Client: The target is glutamyl-tRNA reductase from Gammaproteobacteria. The site is a mostly helical surface mixing hydrophobic and charged side chains.

Target sequence: MFHKSFSVAKRVRTETDIGSSAVSVAFAACSLARQIFESMSEVNVLLVGAGETIELVARYLREHQVKKMVIANRTRERAQVLADEVQAEAITLPEIDERLYKADIIISSTASPLPIIGKGMVERSLKARRNQPMLFIDIAVPRDIEPEVGKLSNVYLYTVDDLHAIIEHNLSQRKAAAVQAEDIVKQESLNFMEWMRSQSAVSSIRDYRSMADNIREELVEKTLIAIQQGADVESAVNDLSRKLTNRLIHAPTKSLQKAASSGDLEQLNLLRDSLGLDQC

Starting minibinder, 94 residues: MDEEEIYEFLMSLPPVDVFDAAFYLFSYLEIMDDPSEEDESLVKVFLEAFKERYKELEENDDDDDDTKNHKEILDILIKEARKILKKIEEQRKQ

Co-folded model of the target and the binder:
Amino acid sequence: MFHKSFSVAKRVRTETDIGSSAVSVAFAACSLARQIFESMSEVNVLLVGAGETIELVARYLREHQVKKMVIANRTRERAQVLADEVQAEAITLPEIDERLYKADIIISSTASPLPIIGKGMVERSLKARRNQPMLFIDIAVPRDIEPEVGKLSNVYLYTVDDLHAIIEHNLSQRKAAAVQAEDIVKQESLNFMEWMRSQSAVSSIRDYRSMADNIREELVEKTLIAIQQGADVESAVNDLSRKLTNRLIHAPTKSLQKAASSGDLEQLNLLRDSLGLDQC
Amino acid sequence: MDEEEIYEFLMSLPPVDVFDAAFYLFSYLEIMDDPSEEDESLVKVFLEAFKERYKELEENDDDDDDTKNHKEILDILIKEARKILKKIEEQRKQ
């Protein structure tokens, strides 16, 4: 089909059409961060700029409960409005040099005609961080971050062109994207209460304990590997305790939310009794 | 899963899970040249869920930072959903 071939060829996208929306940037940033860092709740974020894209990224990362967020802008006042709403700190651009070493993720979108973050700043930051990974996402045109930064070890530098390629790769996975959204819906329909009701009391107790033991074994194994690789023992133990608690309460928390939102008081009361909330 | 089942499930999720699903779907659809009728239907379901969640936050009249953050994200997602649906409608007229 001659006209089908021409139609496909004419669908070549420009960079302004792909990776330019705040939603697609926020999604890509969060997705990349999850690939590099074990837990978003342990991540310190530096946002550079105060435009629409930076605003959505800040709000989205706040929903993921990142550890600390700093927003840098040319004017402190513009950054301060957003920072107050997302429980972040507002700083000015000159302050970045002394704060950069504290950040795990840096997302930059300014109107600056010259780079704001250079190789020297990042080299000093890596040294102070003992070479812990840094993720840089530079969506500014022209670039806010010197390209040489991307050549440093333990640095992951993505530009708007790189995000475009990530999104285009997912275009060939269009069915997979729809399936993933559907899979999220399907998996969240399985909840703690439905699992408990479908099994006998004995098998339910065994499965509940097995689930908890599996989570514990997984996290202990990861913690021991981290210690063998030089992680601080006290920090590793504290991280284990926090992650274990969060994993164990996740499904019951979702079940409480579902029962409350449905208005089913009998289900809600059963959940509260099961979790020991009314009796202790 | 039909549209009603998806809607009810979206309304049962924590806000962050709804946002994750929406951001994933919308980012993918933003670059699609030929979205299906199933894609369009799914966006409409998400849009209705966003509108209802926004209404619920308005009715509760909570003024904390979390409520404000959720409403701002929902407002953006509603606008993006409408933009995607308009793009799909325009493409089908050609």

Consultant: Every structure and outcome here comes from prediction rather than measurement.

Client: Take F to Y at position 19 and E to L at position 72. Binder F19 touches target E63; binder E72 lies against target R59, near the like-charged E55.

Consultant: The modelled interface deteriorates sharply. Both replacements keep their packing partners, but the binder shifts and its F23 leaves target F27. The contacts don't single out either mutation.

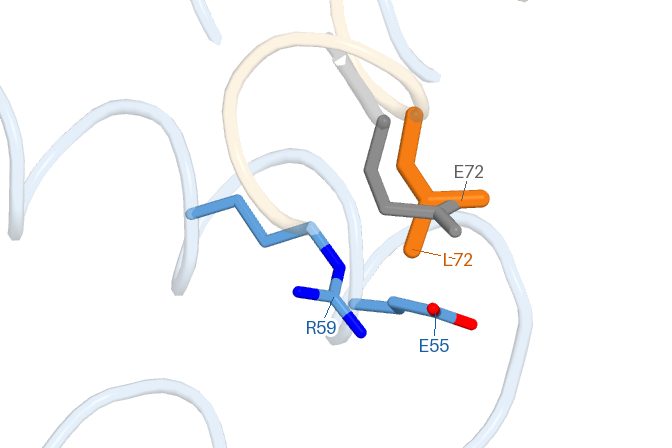
E to L at position 72, with the old side chain gray, the new orange, and target E55 and R59 blue. These views use one predicted model apiece and draw its polar contacts as dashes; the text follows the consensus of the predictions, so the two can differ.

Client: What about M to Q at position 32 and D to P at position 65? Binder M32 has no steady contact; D65 grazes target D84, E85 and Q87.

Consultant: This is predicted to improve binding and becomes the incumbent. The new residues make little contact, but the binder moves and its Y24 gains target I184, suggesting an indirect benefit.

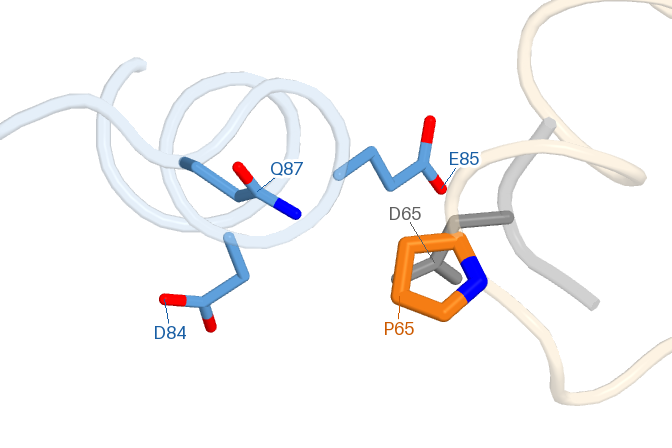
D to P at position 65, beside target D84, E85 and Q87.

Client: And Y to Q at position 28 with H to R at position 70? Binder Y28 rests on target L171; H70 hydrogen-bonds to target E63.

Consultant: The modelled interface improves, and both carry forward. Q28 touches target N170 and L171 and hydrogen-bonds to R174, while binder R70 forms a salt bridge with target E63. Either polar pairing could be responsible.

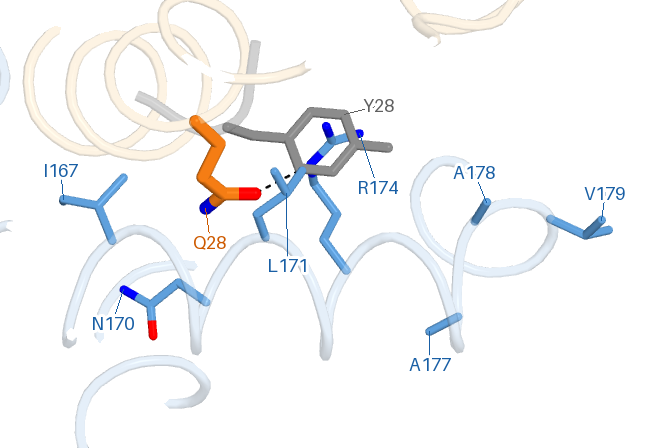
Y to Q at position 28, near target N170, L171 and R174.

Client: Consider I to V at position 31, F to L at position 50 and E to H at position 80. I31 contacts target I167, E168 and L171, F50 nothing steadily, and E80 target V23.

Consultant: Predicted binding is about the same, so the incumbent stays. V31 touches target I18 instead, perhaps compensating; L50 remains unengaged, and H80 keeps target V23.

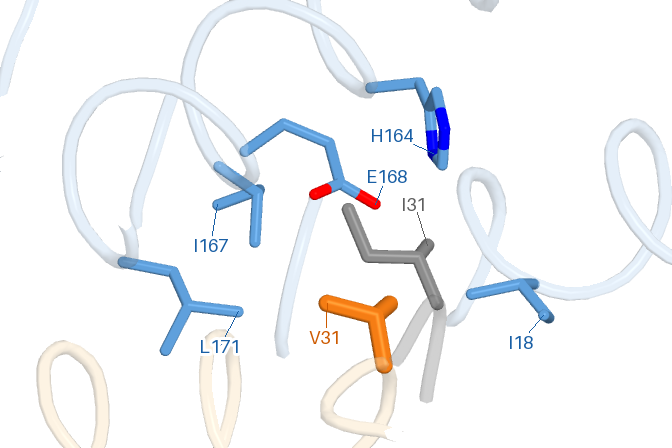
I to V at position 31, with target I18, I167, E168 and L171.

Client: Suppose D to E at position 33 accompanies E to H at position 80. D33 lacks a steady partner; E80 meets target V23.

Consultant: The modelled interface holds level, and neither is kept. Contacts are unchanged, so both mutations appear tolerated.

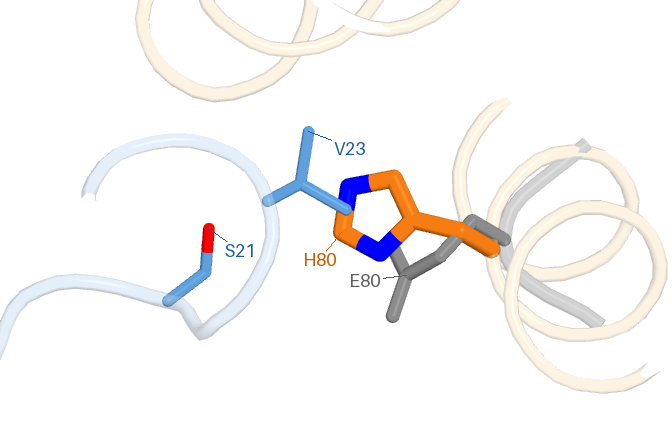
E to H at position 80, beside target S21 and V23.

Client: How about F to A at position 9 and L to A at position 29? F9 sits on target V185; L29 brushes target R174.

Consultant: The pair is predicted to impair binding. A9 only skims target V185 and S189, A29 has no steady contact, and the shifted binder loses Q28's hydrogen bond to target R174. Alanine may leave too little bulk for packing.

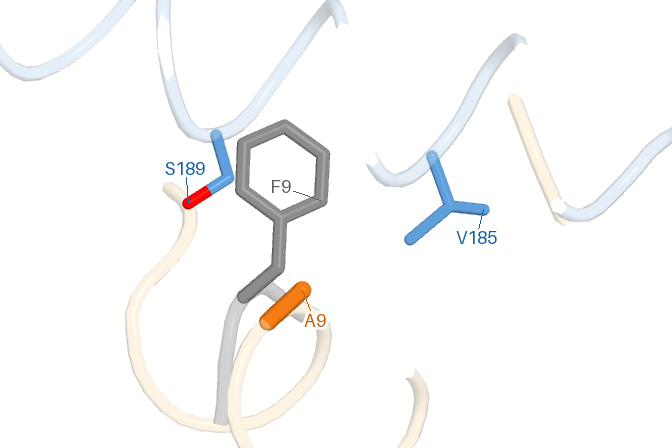
F to A at position 9, near target V185 and S189.

Client: Now D to V at position 34, E to K at position 38 and E to L at position 72? D34 salt-bridges to target K175, E38 has no steady partner, and E72 touches target R59.

Consultant: The modelled interface deteriorates greatly. L72 retains target R59, but V34 and K38 engage nothing steadily. The lost salt bridge may matter, as may L72, shared with an earlier poor variant.

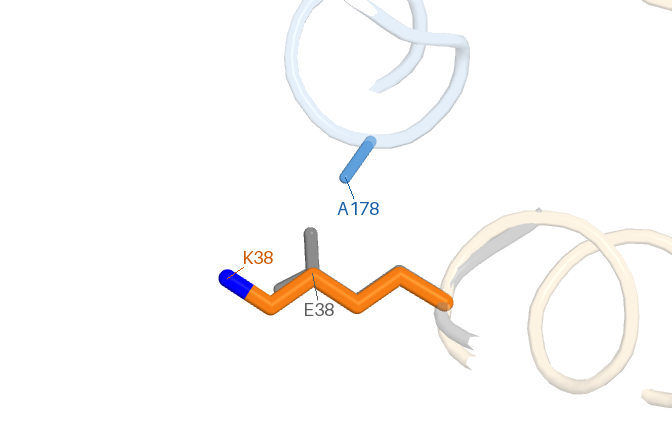
E to K at position 38, near target A178, with the old binder overlaid on the new pose.

Client: What of F to Y at position 9, D to E at position 33 and L to E at position 57? Only F9 has a steady contact, target V185.

Consultant: Binding is predicted to improve, and all three join the incumbent. Y9 spans target V185 and K186, while E33 and E57 lack steady contacts. Tyrosine's extra reach is plausible as a cause, but isn't isolated. Binder R70 loses its salt bridge, which therefore seems dispensable.

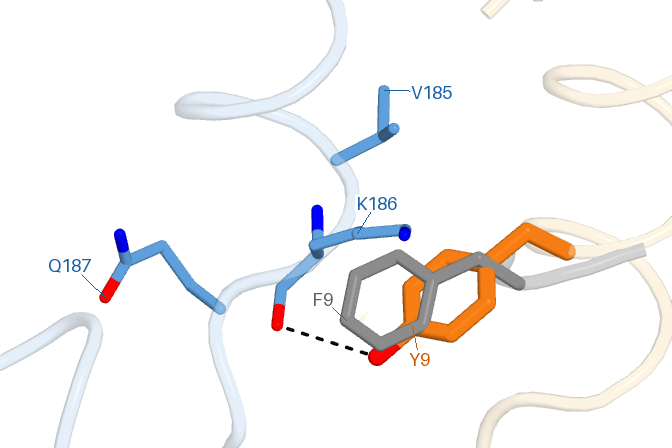
F to Y at position 9, beside target V185, K186 and Q187.

Client: Take F to N at position 19, N to P at position 69 and E to I at position 72. F19 contacts target Y60 and E63, N69 hydrogen-bonds to target R59 and E63, and E72 touches target R59.

Consultant: The modelled interface deteriorates severely, leaving no reliable placement to inspect. Proline cannot replace asparagine's hydrogen bonds and may distort the helix, though the other mutations could contribute.

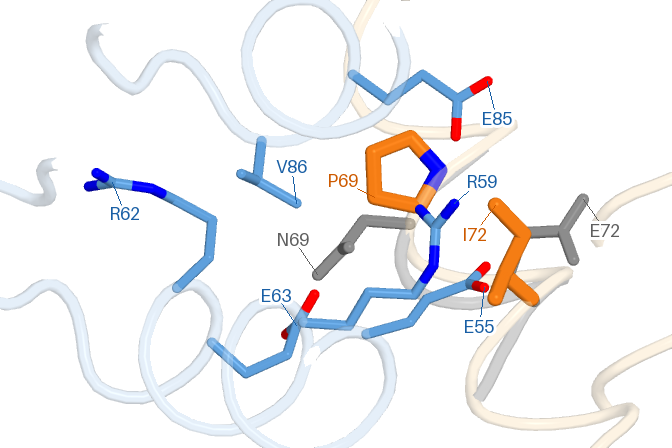
N to P at position 69 and E to I at position 72, overlaid on the earlier pose near target E55, R59 and E63.

Client: And Q to K at position 32 with L to M at position 42? Q32 now touches target L171 and hydrogen-bonds to R174; binder L42 meets target A181.

Consultant: This is predicted to impair binding greatly. The binder shifts, and neither replacement holds a contact. Target R174 may repel the positive lysine.

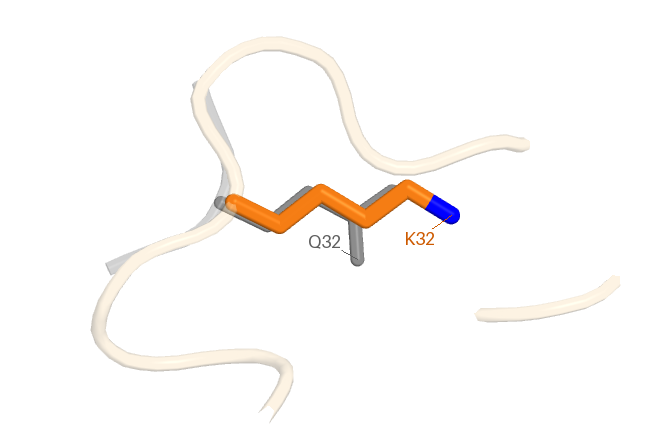
Q to K at position 32, with the old binder overlaid on the new pose and no target residue close enough to draw.

Client: What about F to I at position 23 and L to D at position 25? Binder F23 nestles among target V23, A26, F27, L56 and Y60; binder L25 grazes target R174 and I184.

Consultant: Predicted binding is badly impaired, and no trustworthy pose emerges. Isoleucine probably underfills that hydrophobic pocket, and aspartate may destabilize the binder's helix.

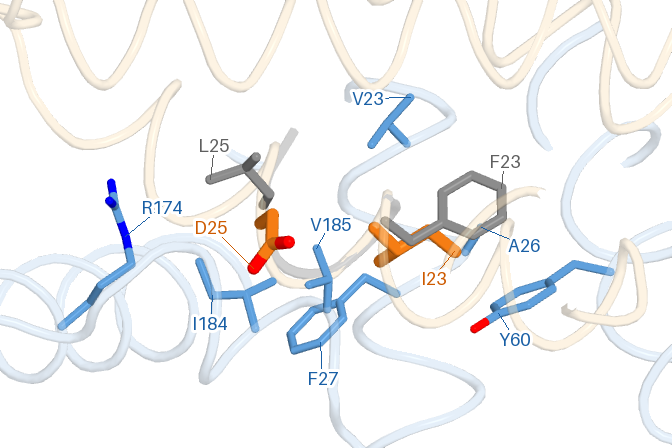
F to I at position 23 and L to D at position 25, overlaid on the earlier pose near target F27, Y60, R174 and I184.

Client: Consider Q to V at position 32 and R to V at position 70. Q32 engages target L171 and R174; R70 leans on target E63.

Consultant: Here the modelled interface deteriorates. V32 keeps target L171 without the hydrogen bond, V70 scarcely reaches target E63, and binder Y9 loses its packing. Longer polar side chains seem better matched to these charged partners.

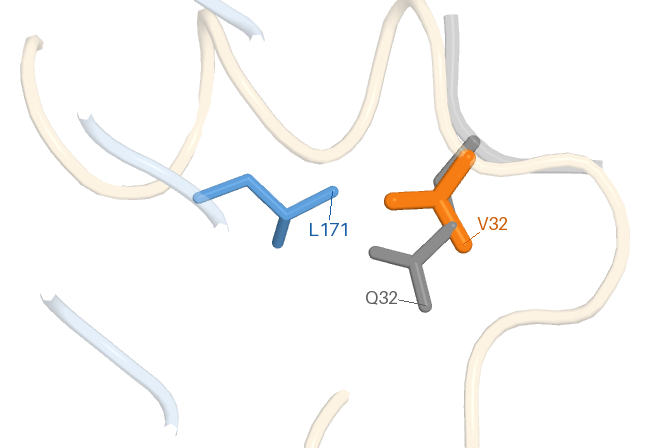
Q to V at position 32, beside target L171, with the old binder overlaid on the new pose.

Client: How about Y to D at position 9, L to Y at position 29 and K to G at position 68? Y9 covers target V185 and K186, L29 brushes target R174, and K68 salt-bridges to target E85.

Consultant: Together they are predicted to impair binding severely. D9 only skims target M193, Y29 still brushes target R174, and G68 has no steady partner. Losing both aromatic packing and a salt bridge could explain it.

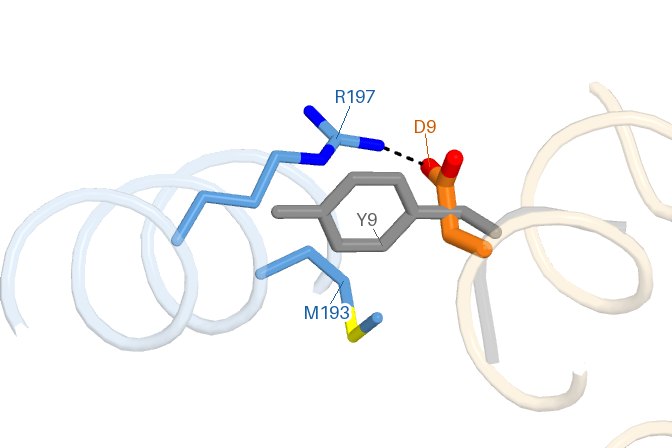
Y to D at position 9, near target M193 and R197, with the old binder overlaid on the new pose.

Client: Now M to R at position 1, I to F at position 6 and L to A at position 42? The originals touch target E182, V185 and A181, respectively.

Consultant: Predicted binding hardly changes, and the incumbent stands. All three contacts lapse, while binder Y24 gains target M196. They look peripheral, and tolerance of A42 hints that K32 caused the trouble when paired with M42.

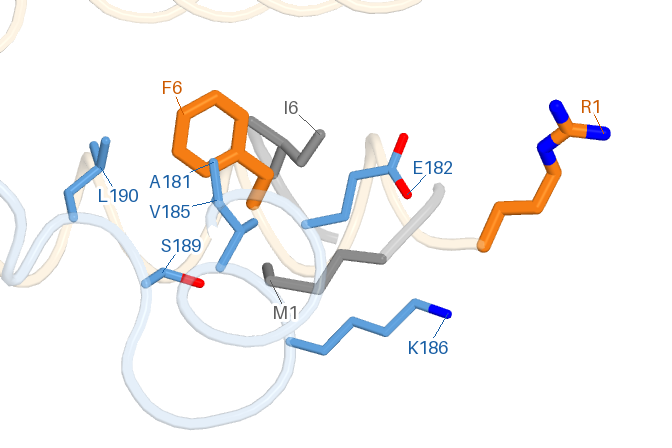
I to F at position 6 and M to R at position 1, near target E182, V185 and K186.

Client: And N to Y at position 69 with E to F at position 80? N69 hydrogen-bonds to target E63 and R59, including the latter's backbone; E80 rests on target V23.

Consultant: The modelled interface deteriorates drastically, with no dependable pose. Since position 80 tolerates histidine, I suspect bulky Y69 disrupts those hydrogen bonds, though F80 may contribute.

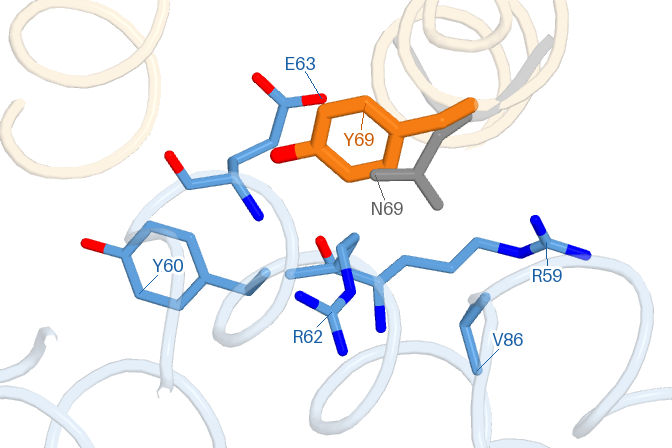
N to Y at position 69, overlaid on the earlier pose near target R59, R62 and E63.

Client: Which design is best overall?

Consultant: The incumbent carrying Y9, Q28, Q32, E33, E57, P65 and R70. Its interface is confidently modelled, and predicted binding is far better than at the start.

Final sequence: MDEEEIYEYLMSLPPVDVFDAAFYLFSQLEIQEDPSEEDESLVKVFLEAFKERYKEEEENDDDDPDTKNRKEILDILIKEARKILKKIEEQRKQ

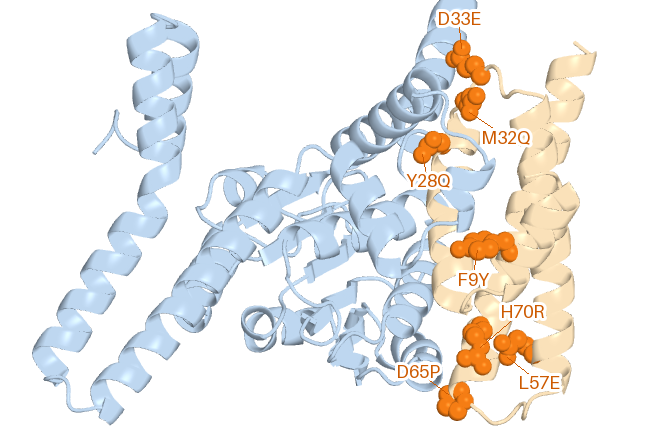
The final complex, target pale blue and binder pale orange, with side chains that differ from the start as orange spheres.

Client: So what does this target want from a binder?

Consultant: The predictions favor a hydrophobic center bordered by polar pairings. Aromatic binder F23 fills the pocket around target F27, L56 and Y60. Binder Y24 reaches target I184, F192 and W195, and binder D20 pairs with target R34, though neither is varied. An aromatic at binder position 9 appears to suit target V185.

Around these, they favor glutamines at binder positions 28 and 32 to hydrogen-bond with target R174, asparagine at 69 for target R59 and E63, and long basic residues at 68 and 70 beside target E85 and E63.

They argue against shrinking binder residues 9 or 23, lysine or valine at 32, replacing N69, and a hydrophobic residue at 72, despite E72's like-charged neighbor. These preferences are inferences, because every variant changes several residues together.